Researcher: The binder covers a patch of strands, neighbouring loops and part of a helix on a bacterial thiamine-binding protein domain-containing protein.

The target's sequence is: MPSYRAILPIGDIHPGHNPEEVMDSAVAAVSSIATVEHTDIQILSNVPQIVVRFSLEDDGDAHFVADAMADAVSRVATTGPGRLLLRRGGRWVPR

The starting minibinder, 93 residues long, is: SLPERQQALFDEALAVIEAFRQKLEDADTPEEAVEIFLVDYRAFKARFEPRFRALGLGQVVAFMFLGMKRMLRSAYKAKGGDPADLPGVFASV

Here is the predicted structure of the unmutated complex.
């Protein structure tokens, strides 16, 4: 089963929300469609990134999962452009 | 310059977080991981929170705090701890 990594940069959190809600929104959206394997927070270029690793049988649906994650998070925070990576051999390659 | 000083702050904070992650990975027991967390998280917060907030980066450092808590949760579970123990630990900091 293919493994993917959705990466979403986070800007300002909307009033009344917090970083845990941002992470929870991302995870809930992905888990409703796919199997969540791992979650992480990274700082890249001084911007927090929500990282969700998931597995999905049909490769054609992986961007839909990443888009659903971004849409859910956007209700609680501003977001930057998301990225999707595919696990290939020992590497993560852009999808 | 200000951008260079801001980047140095990020580099400093991220290096401290990586050292913390390594200490957690090297801990032998879930209880040792909690002890490391209580010391290092409080020190990290005292050292970095005011400096990030002074730059208008309070939300960024809040994500770093969440990241450290998640590192403890992962290490605690990997060492045989019950994650249900951790809300009390997090409430203490």
């Amino acid at each position: 089963m293919p493994s993917y990594r959705a990466i979403l940069p986070i800007g300002d959190i909307h009033p009344g929300h917090n970083p845990e809600e941002v992470m929870d929104s991302a995870v809930a959206a992905v888990s409703s469609i796919a199997t969540v394997e791992h979650t992480d927070i990274q700082i890249l270029s001084n911007v927090p990134q929500i990282v969700v690793r998931f597995s999905l049988e049909d490769d054609g649906d992986a961007h839909f999962v990443a888009d659903a994650m971004a849409d859910a998070v956007s209700r609680v925070a501003t977001t930057g452009p998301g990225r999707l990576l595919l696990r290939r051999g020992g590497r993560w390659v852009p999808r | 310059s200000l951008p260079e000083r801001q980047q140095a702050l990020f580099d400093e904070a991220l290096a401290v977080i990586e050292a913390f992650r390594q200490k957690l990975e090297d801990a032998d027991t879930p209880e040792e991981a909690v002890e490391i967390f209580l010391v290092d998280y409080r020190a990290f917060k005292a050292r970095f929170e005011p400096r990030f907030r002074a730059l208008g980066l309070g939300q960024v450092v809040a994500f770093m705090f969440l990241g450290m808590k998640r590192m403890l949760r992962s290490a605690y579970k990997a060492k045989g701890g019950d994650p249900a123990d951790l809300p009390g630990v997090f409430a203490s900091v």

How do they meet?

Modeller: All the structures and outcomes here are computed predictions, and none is a measurement. Binder helix 3 lies across the patch, setting F63 among the target's I10, I13, P19, V22, I41, P48 and I50. Helix 1 reaches target I43 and N46. Each mutant is compared with the parent sequence, the best design so far.

Researcher: What does Q59→E + R70→S do to the binder?

Modeller: It scores above the start and becomes the parent sequence. On helix 3, E59 keeps glutamine's hydrogen bond to the target's I13 backbone, despite the nearby negative charge of D12. S70 gives up arginine's contact with target M23 and bonds to the T39 backbone. Neither mutation can be credited alone.

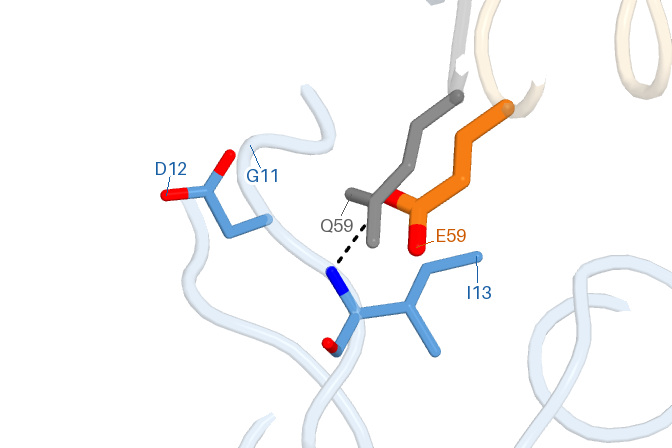
Q59→E beside target G11, D12 and I13, with the old side chain gray, the new one orange and target residues blue. Each close-up shows one of several predicted models, with close polar atoms joined by dashes; the text counts only contacts that most of the models share.

Researcher: And V60→S + R73→K?

Modeller: The modelled interaction gets much weaker. On helix 3, valine rests against target P48, whereas serine finds no lasting contact. Position 73 loses only a glancing touch on target T39, so lost packing at 60 seems the likelier cause.

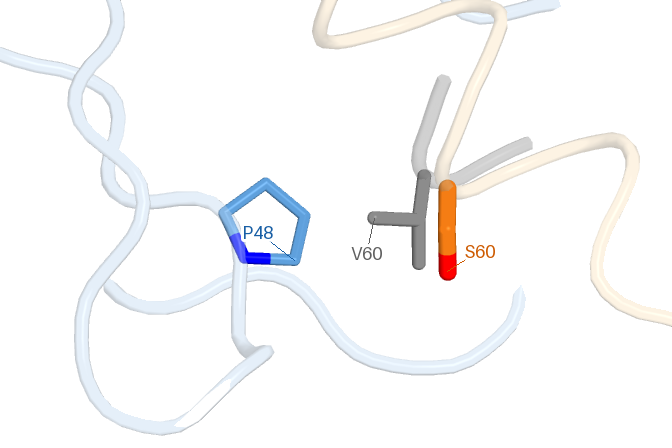
V60→S beside target P48.

Researcher: What about F10→H + A62→W?

Modeller: That scores far below the parent sequence. Beforehand, F10 on helix 1 lies against target I43 and N46, and A62 against target P19. The mutant has no reliable predicted placement, so crowding by tryptophan is only a guess.

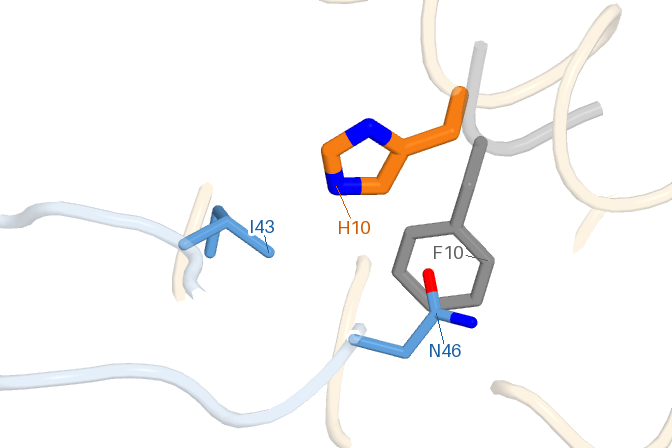
F10→H near target I43 and N46.

Researcher: How does F10→S + V60→L fare?

Modeller: The modelled interaction gets stronger, and both mutations are kept. S10 trades aromatic packing for a hydrogen bond to target N46, while binder Q7 loses its own. The longer L60 reaches target I43 and N46 as well as P48, perhaps taking over surface that phenylalanine covered.

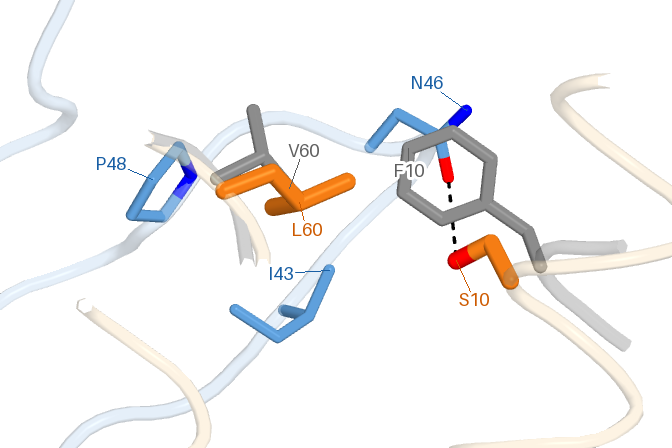
V60→L and F10→S with target I43, N46 and P48.

Researcher: What happens with G67→Q?

Modeller: It scores level with the parent sequence, which stands. Glycine on helix 3 only grazes target I41; glutamine leans on it and bonds to its backbone. The added contacts bring no evident benefit.

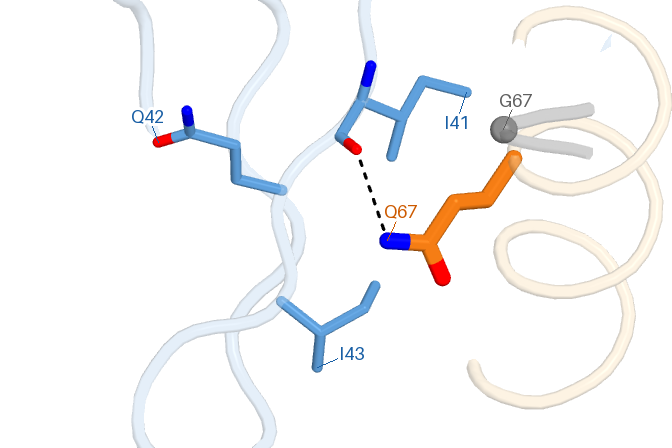
G67→Q alongside target I41, Q42 and I43.

Researcher: And E59→W + M64→Q?

Modeller: This mutant scores far below the parent sequence. Tryptophan leaves target I13 for P48, while Q64 still meets target I43, with a more polar side chain. Either abandoning the I13 loop or placing an amide against isoleucine could be costly.

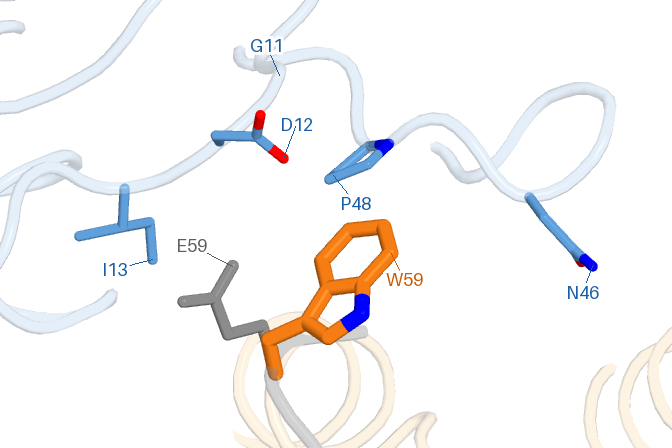
E59→W with target G11, D12, I13, N46 and P48.

Researcher: What does S70→L do?

Modeller: It scores above the parent sequence and is carried forward. Serine hardly reaches target T39 and D40, while leucine settles against both, probably because it is long enough to cover that strand. Binder E59 also gains contact with target D12, and binder L66 with target I41.

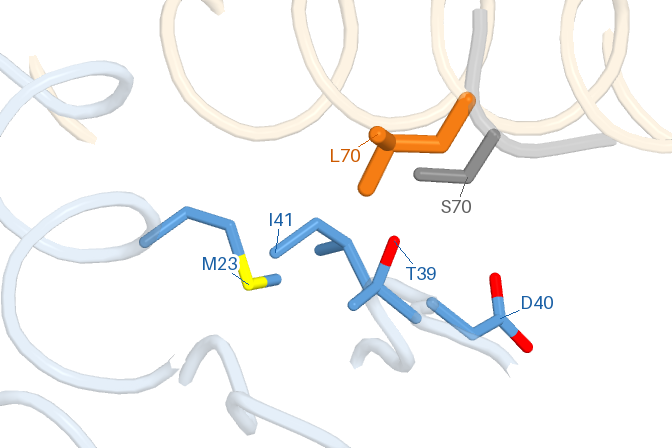
S70→L near target M23, T39, D40 and I41.

Researcher: How about K69→Y + L70→A?

Modeller: The modelled interaction weakens sharply. Tyrosine forfeits lysine's salt bridge to target E20 without a stable replacement, and alanine only brushes target T39 and D40. Binder E59 also loses its D12 contact and I13 backbone bond. Any of these losses could contribute.

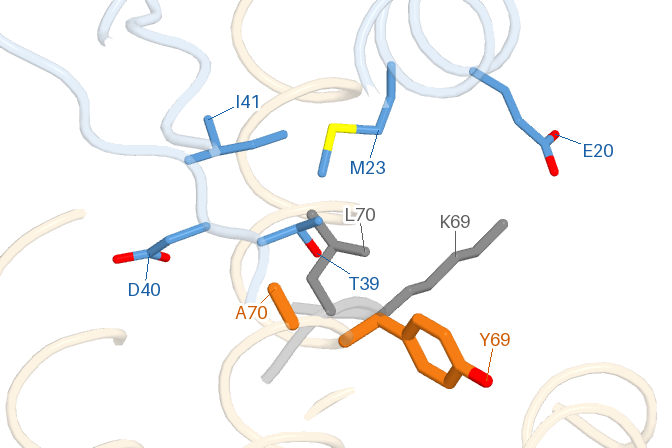
L70→A and K69→Y with target E20, M23, T39, D40 and I41.

Researcher: And S10→T + L60→V?

Modeller: There is little change, so the parent sequence stays. Threonine preserves the hydrogen bond to target N46, and valine touches target I43 and P48 instead of I43 and N46. Alongside a small polar residue at 10, leucine at 60 therefore seems replaceable.

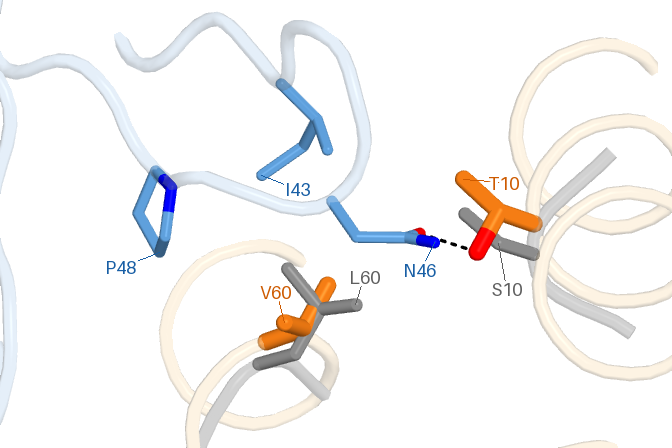
L60→V and S10→T beside target I43, N46 and P48.

Researcher: What comes of S74→N?

Modeller: It scores about the same and is not kept. Serine, farther along helix 3, skims target H38. Asparagine rests on H38 and hydrogen-bonds to it and the T39 backbone. Those bonds may merely replace ones to water.

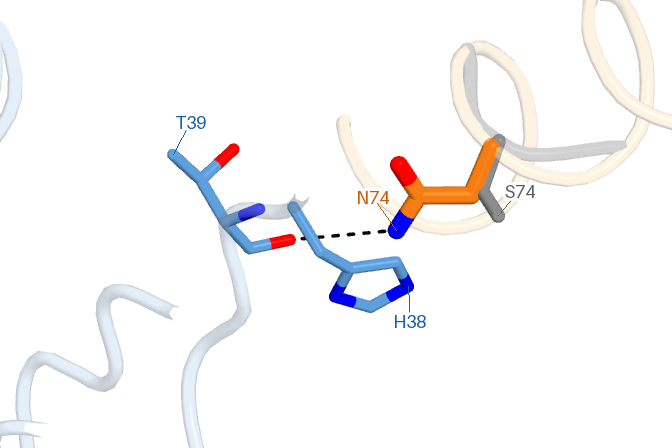
S74→N next to target H38 and T39.

Researcher: And L60→K + K69→R?

Modeller: The pair scores far below the parent sequence. L60 originally meets target I43 and N46, and K69 pairs with target E20, but the mutant's placement is too uncertain to describe. Arginine retains the positive charge, so I suspect the new charge at 60, beside nonpolar I43.

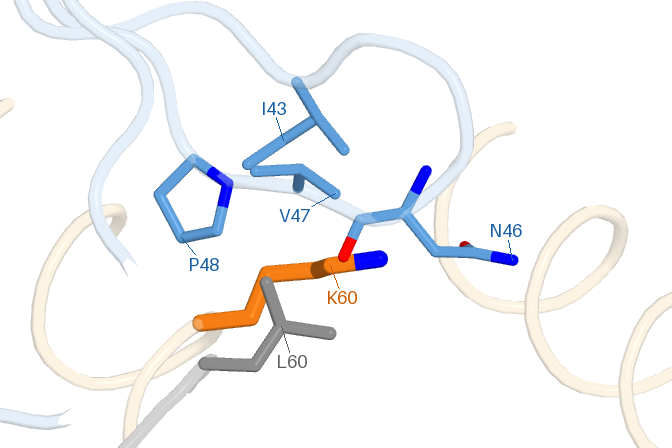
L60→K with target I43, N46, V47 and P48.

Researcher: What about E59→P + L60→F?

Modeller: The modelled interaction becomes much weaker. Proline loses the hold on target D12 and I13 and just grazes P19. Phenylalanine covers target I43, N46 and P48, but binder M64 comes off I43 and L70 off T39, suggesting that helix 3 sits less snugly.

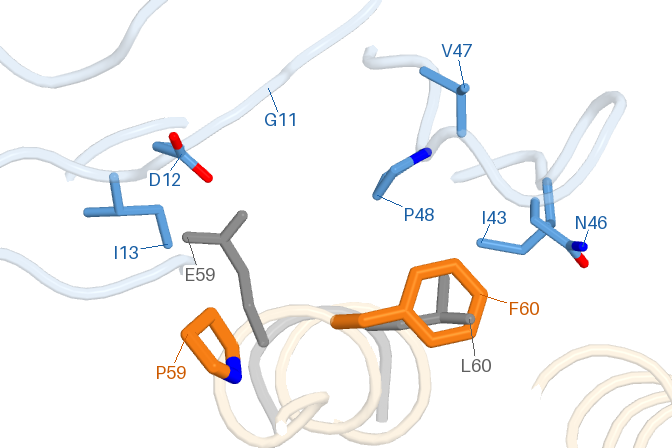
L60→F and E59→P with target D12, I13, I43, N46 and P48.

Researcher: How does L14→I compare?

Modeller: It comes out roughly even, and leucine stays. Both isomers reach from helix 1 to target I43, which apparently accepts either shape.

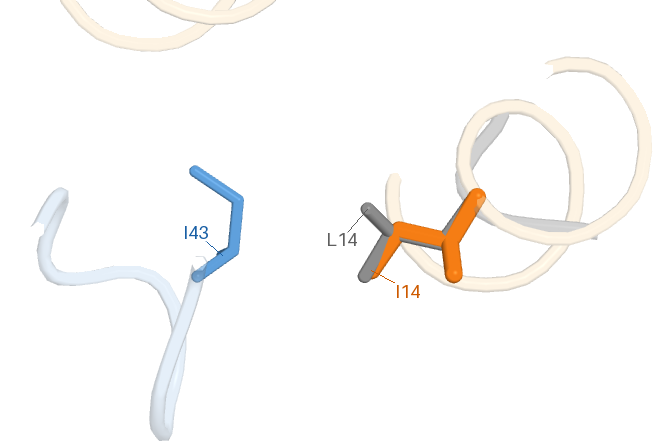
L14→I beside target I43.

Researcher: And F63→W + S74→H?

Modeller: The modelled interaction is essentially unchanged, so neither is adopted. Tryptophan keeps phenylalanine's nonpolar neighbours and adds target V22 and I50, which F63 no longer contacts in this parent sequence. Histidine rests against and bonds to target H38, while binder E59 slips off target D12. The contacts alone don't explain the tie.

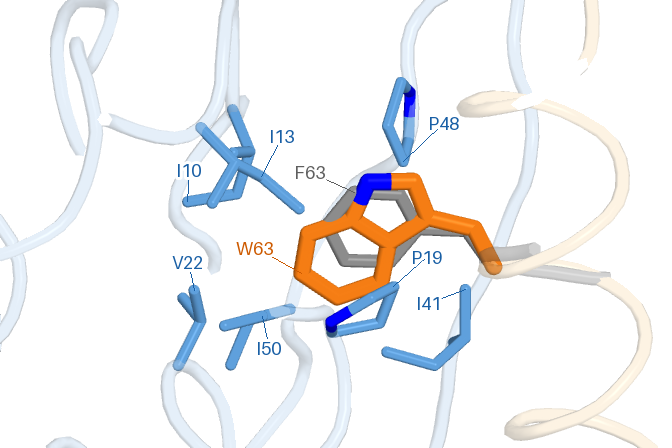
F63→W among target I10, I13, P19, V22, I41, P48 and I50.

Researcher: What does E59→D + S74→F give?

Modeller: It scores below the parent sequence. Aspartate still touches target I13 but loses the backbone bond and the D12 contact, plausibly because it is shorter. Phenylalanine gains packing against target H38, though its effect cannot be separated.

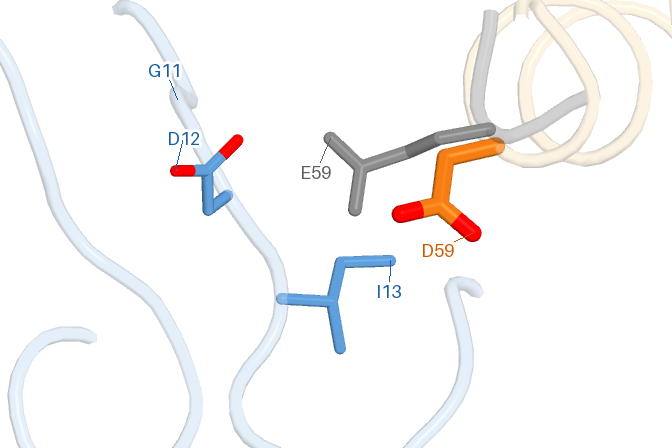
E59→D near target G11, D12 and I13.

Researcher: And E59→Q + M71→L?

Modeller: This one roughly ties, leaving the parent sequence in place. Glutamine gives up both the packing and the like-charge pairing with target D12, and bonds to the G11 and I13 backbones. Neither residue at 71 engages the target steadily. Reach and hydrogen bonding seem to matter more than charge at 59.

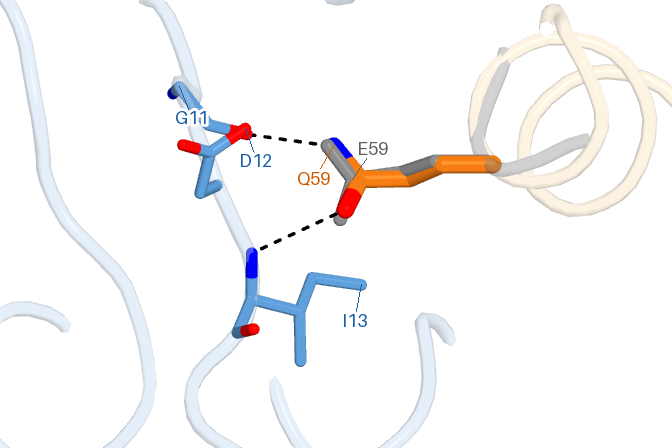
E59→Q with target G11, D12 and I13.

Researcher: What about Q6→T + L60→T?

Modeller: The modelled interaction gets weaker. Position 6 on helix 1 only skims target N46 either way. T60 retains contact with target I43 and N46 and adds a bond to the N46 backbone. The contacts don't explain the drop, though threonine offers less nonpolar surface than leucine or valine.

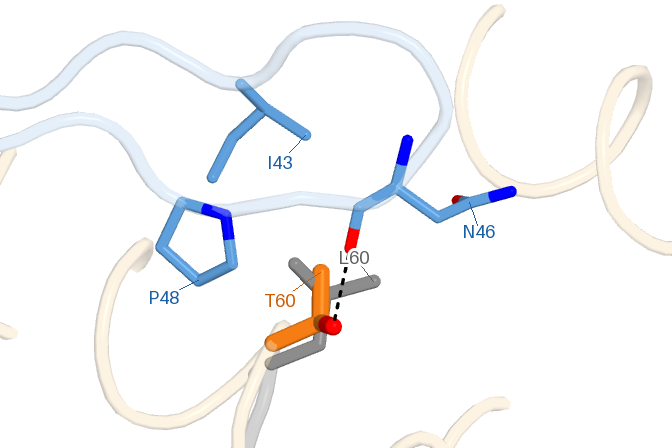
L60→T beside target I43, N46 and P48.

Researcher: Which design is best overall?

Modeller: The one carrying F10→S + Q59→E + V60→L + R70→L. It scores far above the start, and its interface is predicted with confidence.

Its sequence is: SLPERQQALSDEALAVIEAFRQKLEDADTPEEAVEIFLVDYRAFKARFEPRFRALGLGELVAFMFLGMKLMLRSAYKAKGGDPADLPGVFASV

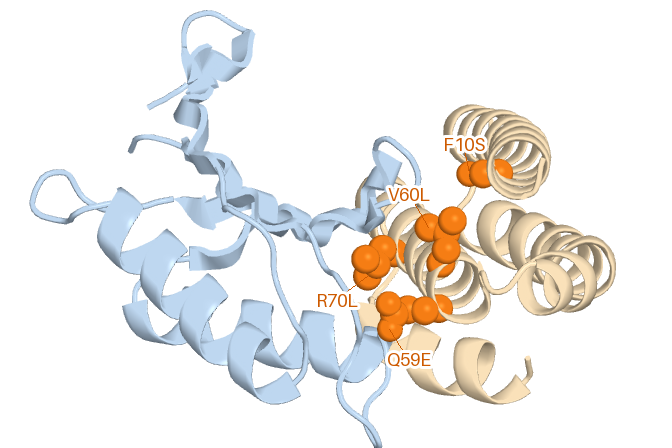
The whole final complex, with the target pale blue, the binder pale orange and side chains that differ from the start as orange spheres.

Researcher: What does this target want from a binder?

Modeller: The predictions favor a nonpolar face on helix 3 with polar contacts around it. An aromatic residue at 63 sits among target I10, I13, P19, I41 and P48, flanked by binder A62, M64 and L66. Leucine or valine at 60 and leucine or isoleucine at 14 cover target I43. Leucine at 70, against target T39 and D40, is the only gain isolated to one mutation.

Around that face, they favor glutamate or glutamine at 59 for the target's I13 backbone, lysine at 69 for its E20, and serine or threonine at 10 for its N46.

They disfavor polar, charged or aromatic residues at 60, and aspartate, proline or tryptophan at 59. The same goes for giving up K69 and L70 together, for glutamine at 64, and for histidine at 10 with tryptophan at 62. All these warnings come from paired mutations, so individual blame is uncertain. Extra hydrogen bonds at 67 or 74 bring no clear predicted gain.